Variants of a minibinder against HPr

The target was the phosphocarrier protein HPr from Mycoplasmatota.

Target sequence: MVTFSGTVIDKLGFHARPASKVAKLAAEFKSEVKIFTGEKSGNAKSIMNIMALGIKSGADFRFEITGEDENEAAKAIKDLIIAEKLILE

Starting binder sequence: MTPKERGRLFDRYAKIMLGEMDELEKMIDKKNLSGELKKFLLDIISTLHAQVIMMGKIVENEVTDKEMLEFVADVMFTLKLVRQEIENN

Predicted starting complex, target first:
Amino acid sequence: MVTFSGTVIDKLGFHARPASKVAKLAAEFKSEVKIFTGEKSGNAKSIMNIMALGIKSGADFRFEITGEDENEAAKAIKDLIIAEKLILE
Amino acid sequence: MTPKERGRLFDRYAKIMLGEMDELEKMIDKKNLSGELKKFLLDIISTLHAQVIMMGKIVENEVTDKEMLEFVADVMFTLKLVRQEIENN
Repeated sequence: MVTFSGTVIDKLGFHARPASKVAKLAAEFKSEVKIFTGEKSGNAKSIMNIMALGIKSGADFRFEITGEDENEAAKAIKDLIIAEKLILE
Repeated sequence: MTPKERGRLFDRYAKIMLGEMDELEKMIDKKNLSGELKKFLLDIISTLHAQVIMMGKIVENEVTDKEMLEFVADVMFTLKLVRQEIENN
């Protein structure tokens, strides 16, 4: 299992565009990808699951990634959300 | 586009997106959905509503034409998924 955390800097929060891109990218991997905010969690391969979390600007989140390609998935997803300016490096 | 033209175009898209959200909320109220599913779908709609309102505040000066249009497309896609979930249950 690989984990990483971030704090949203985008004024729109973890909004539909980065959520859509994360869900599409995560779906390319065999690993299970979960996203957490506090005690709430969802399958990050689903835009609806991410959006239901309501992760606002300034909120913390955490990914938990488990599977045979977990390291590749974690790197790809982290690089994507940095490139989308959702978090800082 | 000019910032003002972008703002006016977004206002037209916002009317469509917010209208769809209102219709979906009415559909959820009429359906006999589980409390868990109902809360899940309403949380997604509430999150999208807040993001549309925030985009309206920043669309003239803080985003490009492309970013605004991609935001609209992603919100509409997510609303389509919500509609499908209501109709399938």

All structures and outcomes here came from a predictive model rather than from measurement, and real binding may differ.

Step 1 made two changes in the binder's second helix, Phe40→Ile and Ile44→Lys, and scored far below the starting design, which remained the parent. Phe40 had rested against the target's Met48, Asn49 and Ala52, and Ile44 against Met48, Met51 and Ala52. The variant could not be placed reliably on HPr. Removing an aromatic ring and bringing a charge to this largely nonpolar patch were both plausible causes.

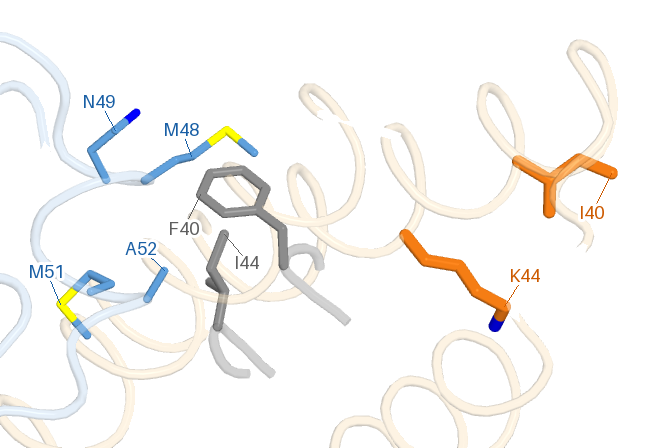
Phe40→Ile and Ile44→Lys overlaid on the parent's pose, with old side chains in gray, new ones in orange, and target Met48, Asn49, Met51 and Ala52 in blue. The close-ups each come from a single predicted structure, whose polar contacts are dashed; the text counts only contacts that most of the models share.

Step 2 paired Phe40→Gln with Gln51→Asn, also in the second helix, and was strongly disfavored by the calculation. The parent's Gln51 lay against target His15 and hydrogen-bonded to the backbone of Ala16. No dependable binding arrangement emerged for the variant. Asparagine, one carbon shorter, may have fallen short of that backbone, but its effect could not be separated from the loss of the Phe40 ring.

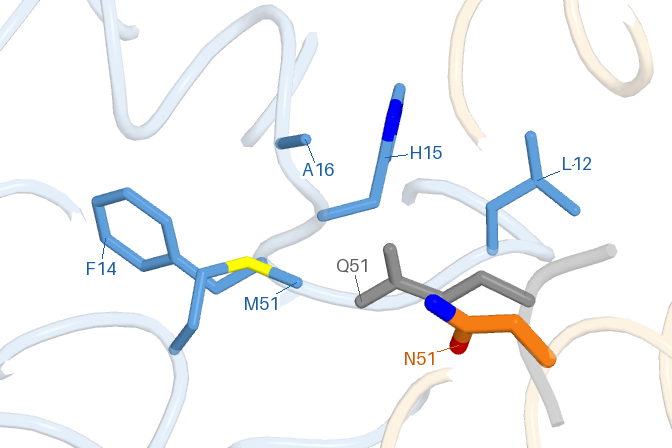
Gln51→Asn near target His15 and Ala16.

In step 3, Met54→Arg in the second helix was predicted to boost binding. Arginine kept methionine's contact with Leu12 in a target loop. Elsewhere, binder Glu62 settled against target Lys11, and binder Asp74 gained packing and a hydrogen bond with target Ser20. Arginine probably suited the site because its long stem could cover leucine while its charged tip stayed exposed. This variant became the parent.

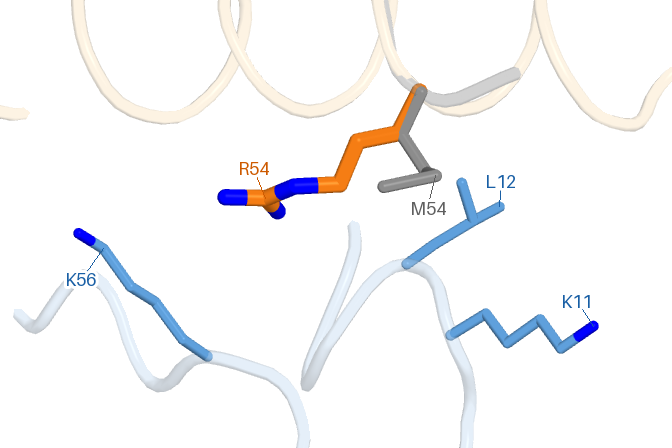
Met54→Arg with target Lys11, Leu12 and Lys56.

Step 4 combined Ile58→Tyr in the second helix with Leu81→Lys in the third, and scored below the parent. Tyrosine leaned on target Lys11 instead of Leu12. Binder Glu62 lost its packing against Lys11, while Arg54 gained a hydrogen bond to that residue's backbone. Lys81 still met target Met48 and also reached Ile47, but a charge beside these nonpolar residues may have been costly, as may the reduced cover on Leu12.

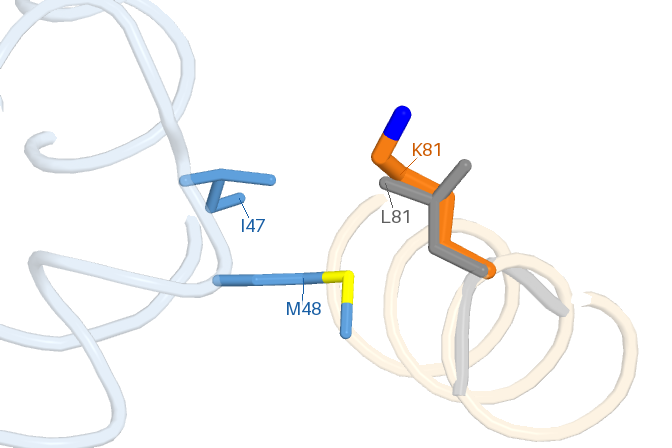
Leu81→Lys beside target Ile47 and Met48.

With Asp11→Ser in the binder's first helix, step 5, the modelled interface deteriorated sharply. Asp11 had made no consistent contact with HPr, yet the variant had no convincing placement. The contacts did not explain this result, although an effect on the binder's own fold was possible.

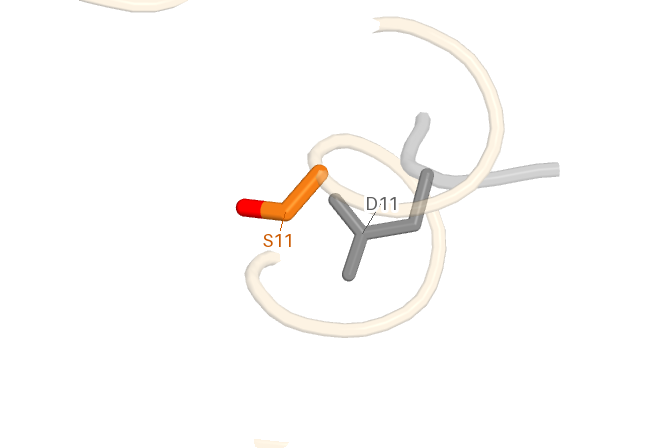
Asp11→Ser overlaid on the parent's pose, with no target residue near enough to be drawn.

Step 6 introduced Gln51→His and, in the loop after the second helix, Glu62→Ala; the variant was predicted to bind much more weakly. Histidine stayed against target His15 but hydrogen-bonded to the backbone of Leu12 instead of Ala16. Alanine gave up the salt bridge and packing with target Lys11. Binder Asp74 traded target Ser20 for a salt bridge with Arg17, and binder Phe77 met target Ile47. These gains apparently did not offset the losses, and either change could have been responsible.

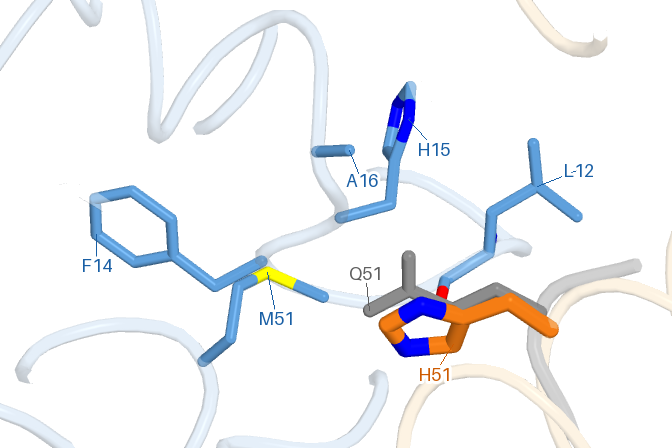
Gln51→His among target Leu12, His15 and Ala16.

The calculation disfavored step 7, Ile44→Val with Arg54→Ala. Valine retained target Met48 and Ala52 but no longer reached Met51, and alanine only grazed Lys11 and Leu12. Binder Asp43 picked up target Ala52, while Asp74 again exchanged Ser20 for a salt bridge with Arg17. Both changes shortened side chains, so thinner packing at either site was a likely explanation.

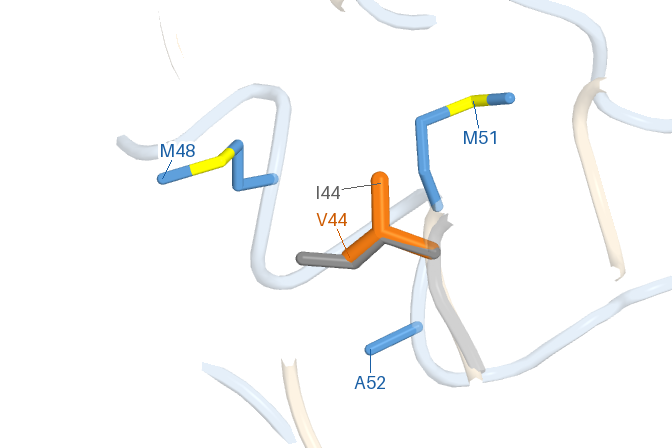
Ile44→Val facing target Met48, Met51 and Ala52.

Step 8, Asp43→Asn in the second helix with Lys66→Glu in the third, scored above the parent. Residue 43 only brushed target Met51 and Ala52 in either form, and residue 66 had no persistent target contact, so direct contacts offered no explanation. Removing a charge near the nonpolar patch, or making the third helix more acidic toward the target's basic residues, might have helped. Both changes joined Arg54 in the new parent.

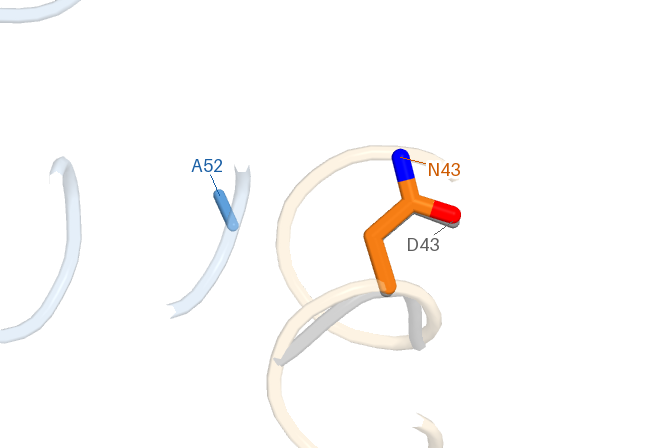
Asp43→Asn next to target Ala52.

In step 9, Ile44→Met and Glu70→Gln together were predicted to diminish binding greatly. In the parent, Ile44 sat among target Met48, Met51 and Ala52, while Glu70, on the third helix, formed salt bridges with target Arg17 and Lys21. The model could not settle on a complex for the variant. Neutral glutamine cannot form salt bridges, and flexible methionine may have fitted less well than branched isoleucine, but their shares were unresolved.

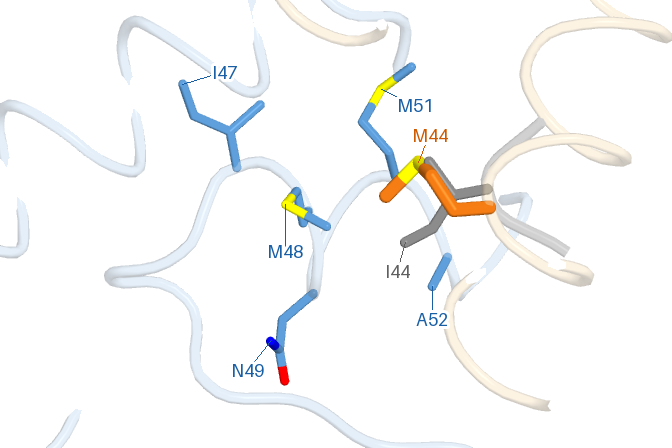
Ile44→Met with target Met48, Met51, Ala52 and their neighbors.

Step 10 tested Leu81→Val alone, which scored far below the parent. Valine still touched target Met48, now joined by binder Val82, and binder Asn43 hydrogen-bonded to the backbone of target Ala52. However, binder Thr47 lost its packing and backbone hydrogen bond with target Met51, and Phe40 lost target Asn49. The shorter side chain seemed to alter how the neighboring second helix sat on HPr.

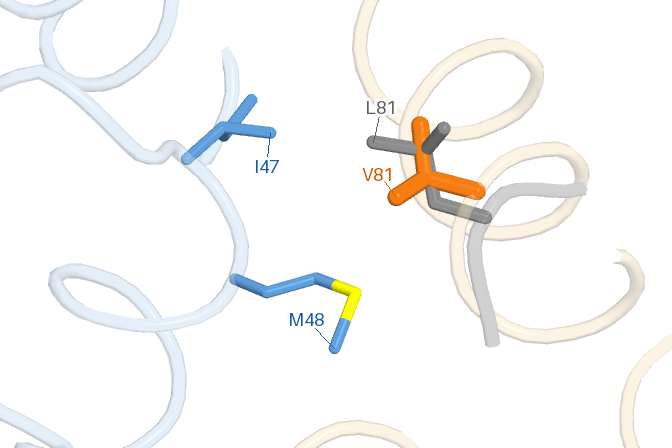
Leu81→Val beside target Ile47 and Met48.

Glu67→Arg, in the third helix, was step 11 and was heavily disfavored. Glutamate had only skimmed target Arg17, whereas arginine formed a salt bridge with target Asp10. Meanwhile, binder Gln51 and Asp74 lost their hydrogen bonds to Ala16 and Ser20, and Glu70 lost its salt bridge to Lys21. The new charge pair appeared to come at the expense of the existing polar network.

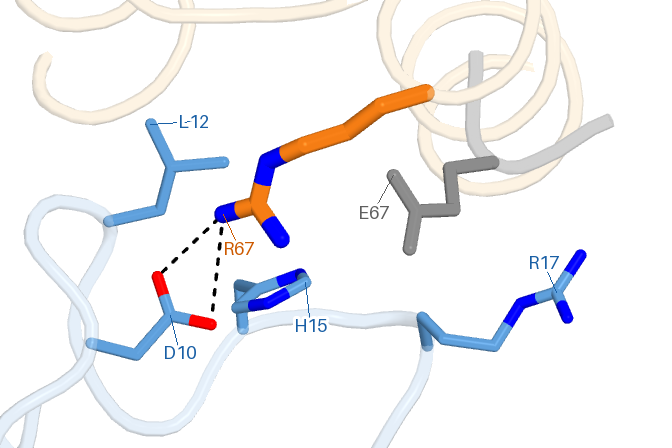
Glu67→Arg with target Asp10, Leu12, His15 and Arg17.

Step 12 made Phe40→Gln on its own, and the modelled interface deteriorated markedly. Glutamine lost target Met48 and made only glancing contact with Asn49 and Ala52, while binder Thr47 came away from target Gly54. Unlike step 2, this isolated position 40, and it suggested that a polar amide could not replace the ring's broad nonpolar face.

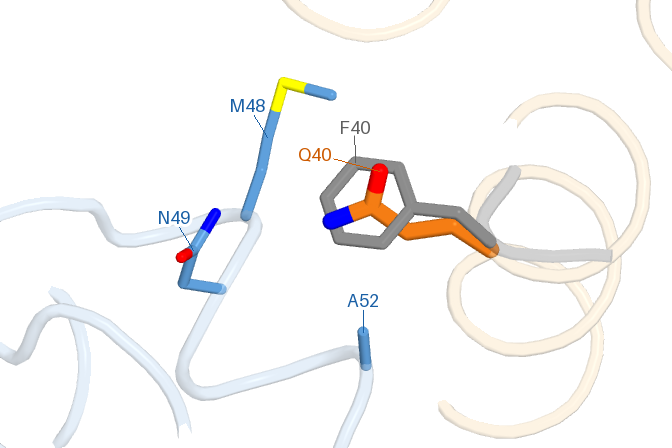
Phe40→Gln facing target Met48, Asn49 and Ala52.

In step 13, the third-helix change Val75→Trp gave a variant predicted to bind far more weakly. Valine had scarcely reached target Ala16; tryptophan pressed against it, and binder Phe71 gained contact with target Arg17. But binder Ile44 lost target Met51, and both the Glu70 salt bridge to Lys21 and the Asp74 hydrogen bond to Ser20 disappeared. The bulky ring may have wedged the surfaces apart.

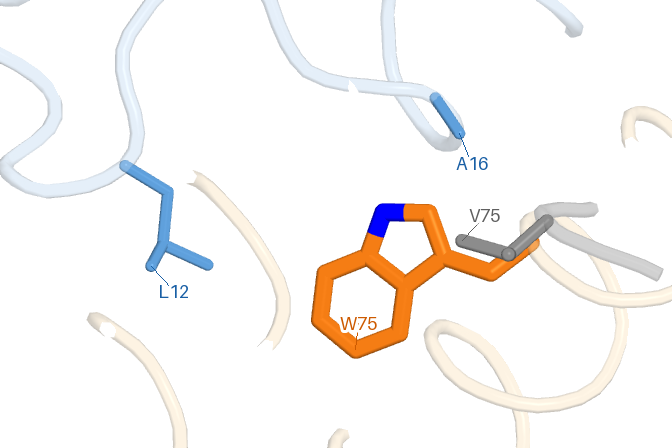
Val75→Trp near target Leu12 and Ala16.

Step 14, Glu67→Tyr, scored far below the parent. In place of glutamate's faint contact with target Arg17, tyrosine hydrogen-bonded to Asp10 and His15 and lay against Leu12. Binder Glu62 lost its packing on target Lys11, and Glu70 its salt bridge to Lys21. Both replacements at position 67 added local contacts yet fared badly, perhaps because both added bulk and removed a negative charge near Arg17.

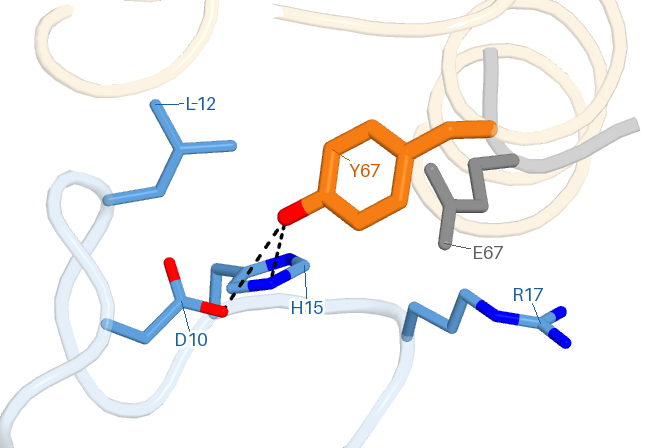
Glu67→Tyr with target Asp10, Leu12, His15 and Arg17.

For step 15, Leu48→Lys in the binder's second helix was predicted to diminish binding severely. Leucine had packed against target Met51, and with lysine the model found no trustworthy pose. The cost of burying a charge against methionine was the likely reason.

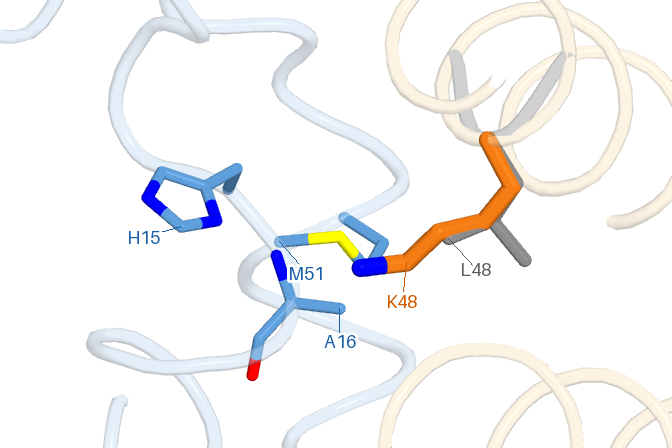
Leu48→Lys overlaid on the parent's pose, near target His15, Ala16 and Met51.

Step 16, Asp74→Ala in the third helix, scored about level with the parent and was not carried forward. Alanine kept the contact with target Ala16 but gave up Arg17 and Ser20, including the hydrogen bond, and binder Thr47 lost target Gly54. Aspartate's interactions may only just have repaid the cost of shedding water. Loss of the Ser20 bond alone therefore seemed unlikely to explain the earlier declines.

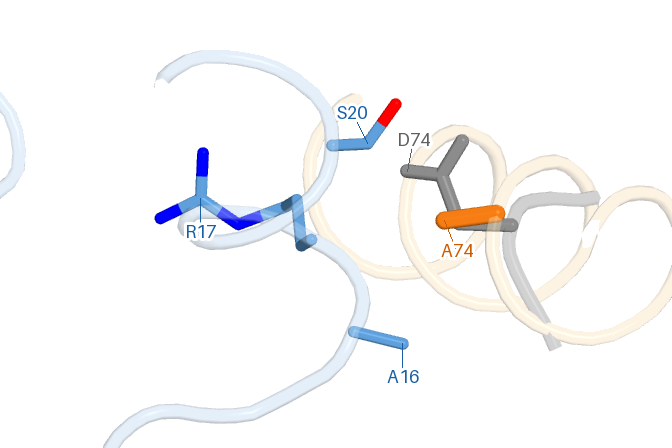
Asp74→Ala beside target Ala16, Arg17 and Ser20.

Step 17 tried Phe40→Leu, which the calculation strongly disfavored. Leucine lost target Asn49 and hardly reached Met48 and Ala52. Binder Asn43 gained packing on Ala52, and Asp74 moved its hydrogen bond from target Ser20 to the backbone of Arg17. The Gln51 bond to Ala16 and the Glu70 bridge to Lys21 were also lost. Nonpolar character alone seemed insufficient at position 40 without the ring's size and shape.

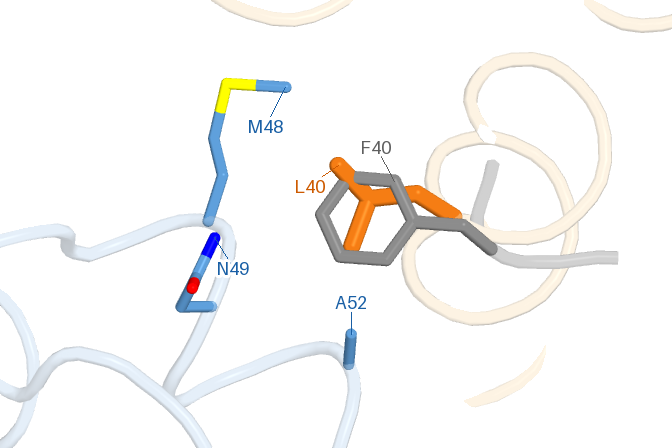
Phe40→Leu facing target Met48, Asn49 and Ala52.

The best design overall was that of step 8, carrying Asp43→Asn, Met54→Arg and Lys66→Glu. It scored far above the start, and its interface was predicted with confidence.

Final binder sequence: MTPKERGRLFDRYAKIMLGEMDELEKMIDKKNLSGELKKFLLNIISTLHAQVIRMGKIVENEVTDEEMLEFVADVMFTLKLVRQEIENN

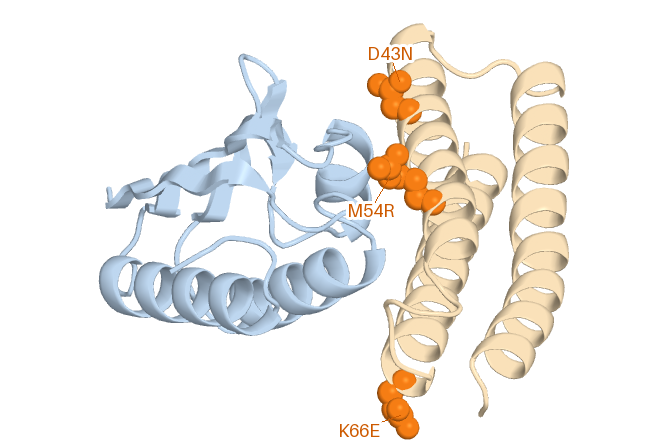
The whole final complex, with HPr in pale blue, the binder in pale orange, and side chains that differ from the start as orange spheres.

The predictions favored a binder that covered the target's Met48, Met51 and Ala52 with well-fitted nonpolar side chains: an aromatic ring at position 40, isoleucine at 44, and leucines at 48 and 81. Binder Thr47 and Gln51 added hydrogen bonds to the target backbone at Met51 and Ala16. Around target Leu12, the preferred design used Met55, Ile58, Phe71 and the long Arg54, which also bonded to the backbone of Lys11. Acidic binder residues met the target's positive charges, Glu62 pairing with Lys11 and Glu70 with Arg17 and Lys21. Single changes supported the choices at 40, 48, 54 and 81; the rest rested on paired changes or contacts alone.

The calculation also favored Asn43 with Glu66, preferred keeping Asp11 and Glu67, and tolerated alanine at 74. It argued against lysine in the nonpolar patch, smaller side chains at 40 or 81, tryptophan at 75, and new contacts gained at the expense of the surrounding interface.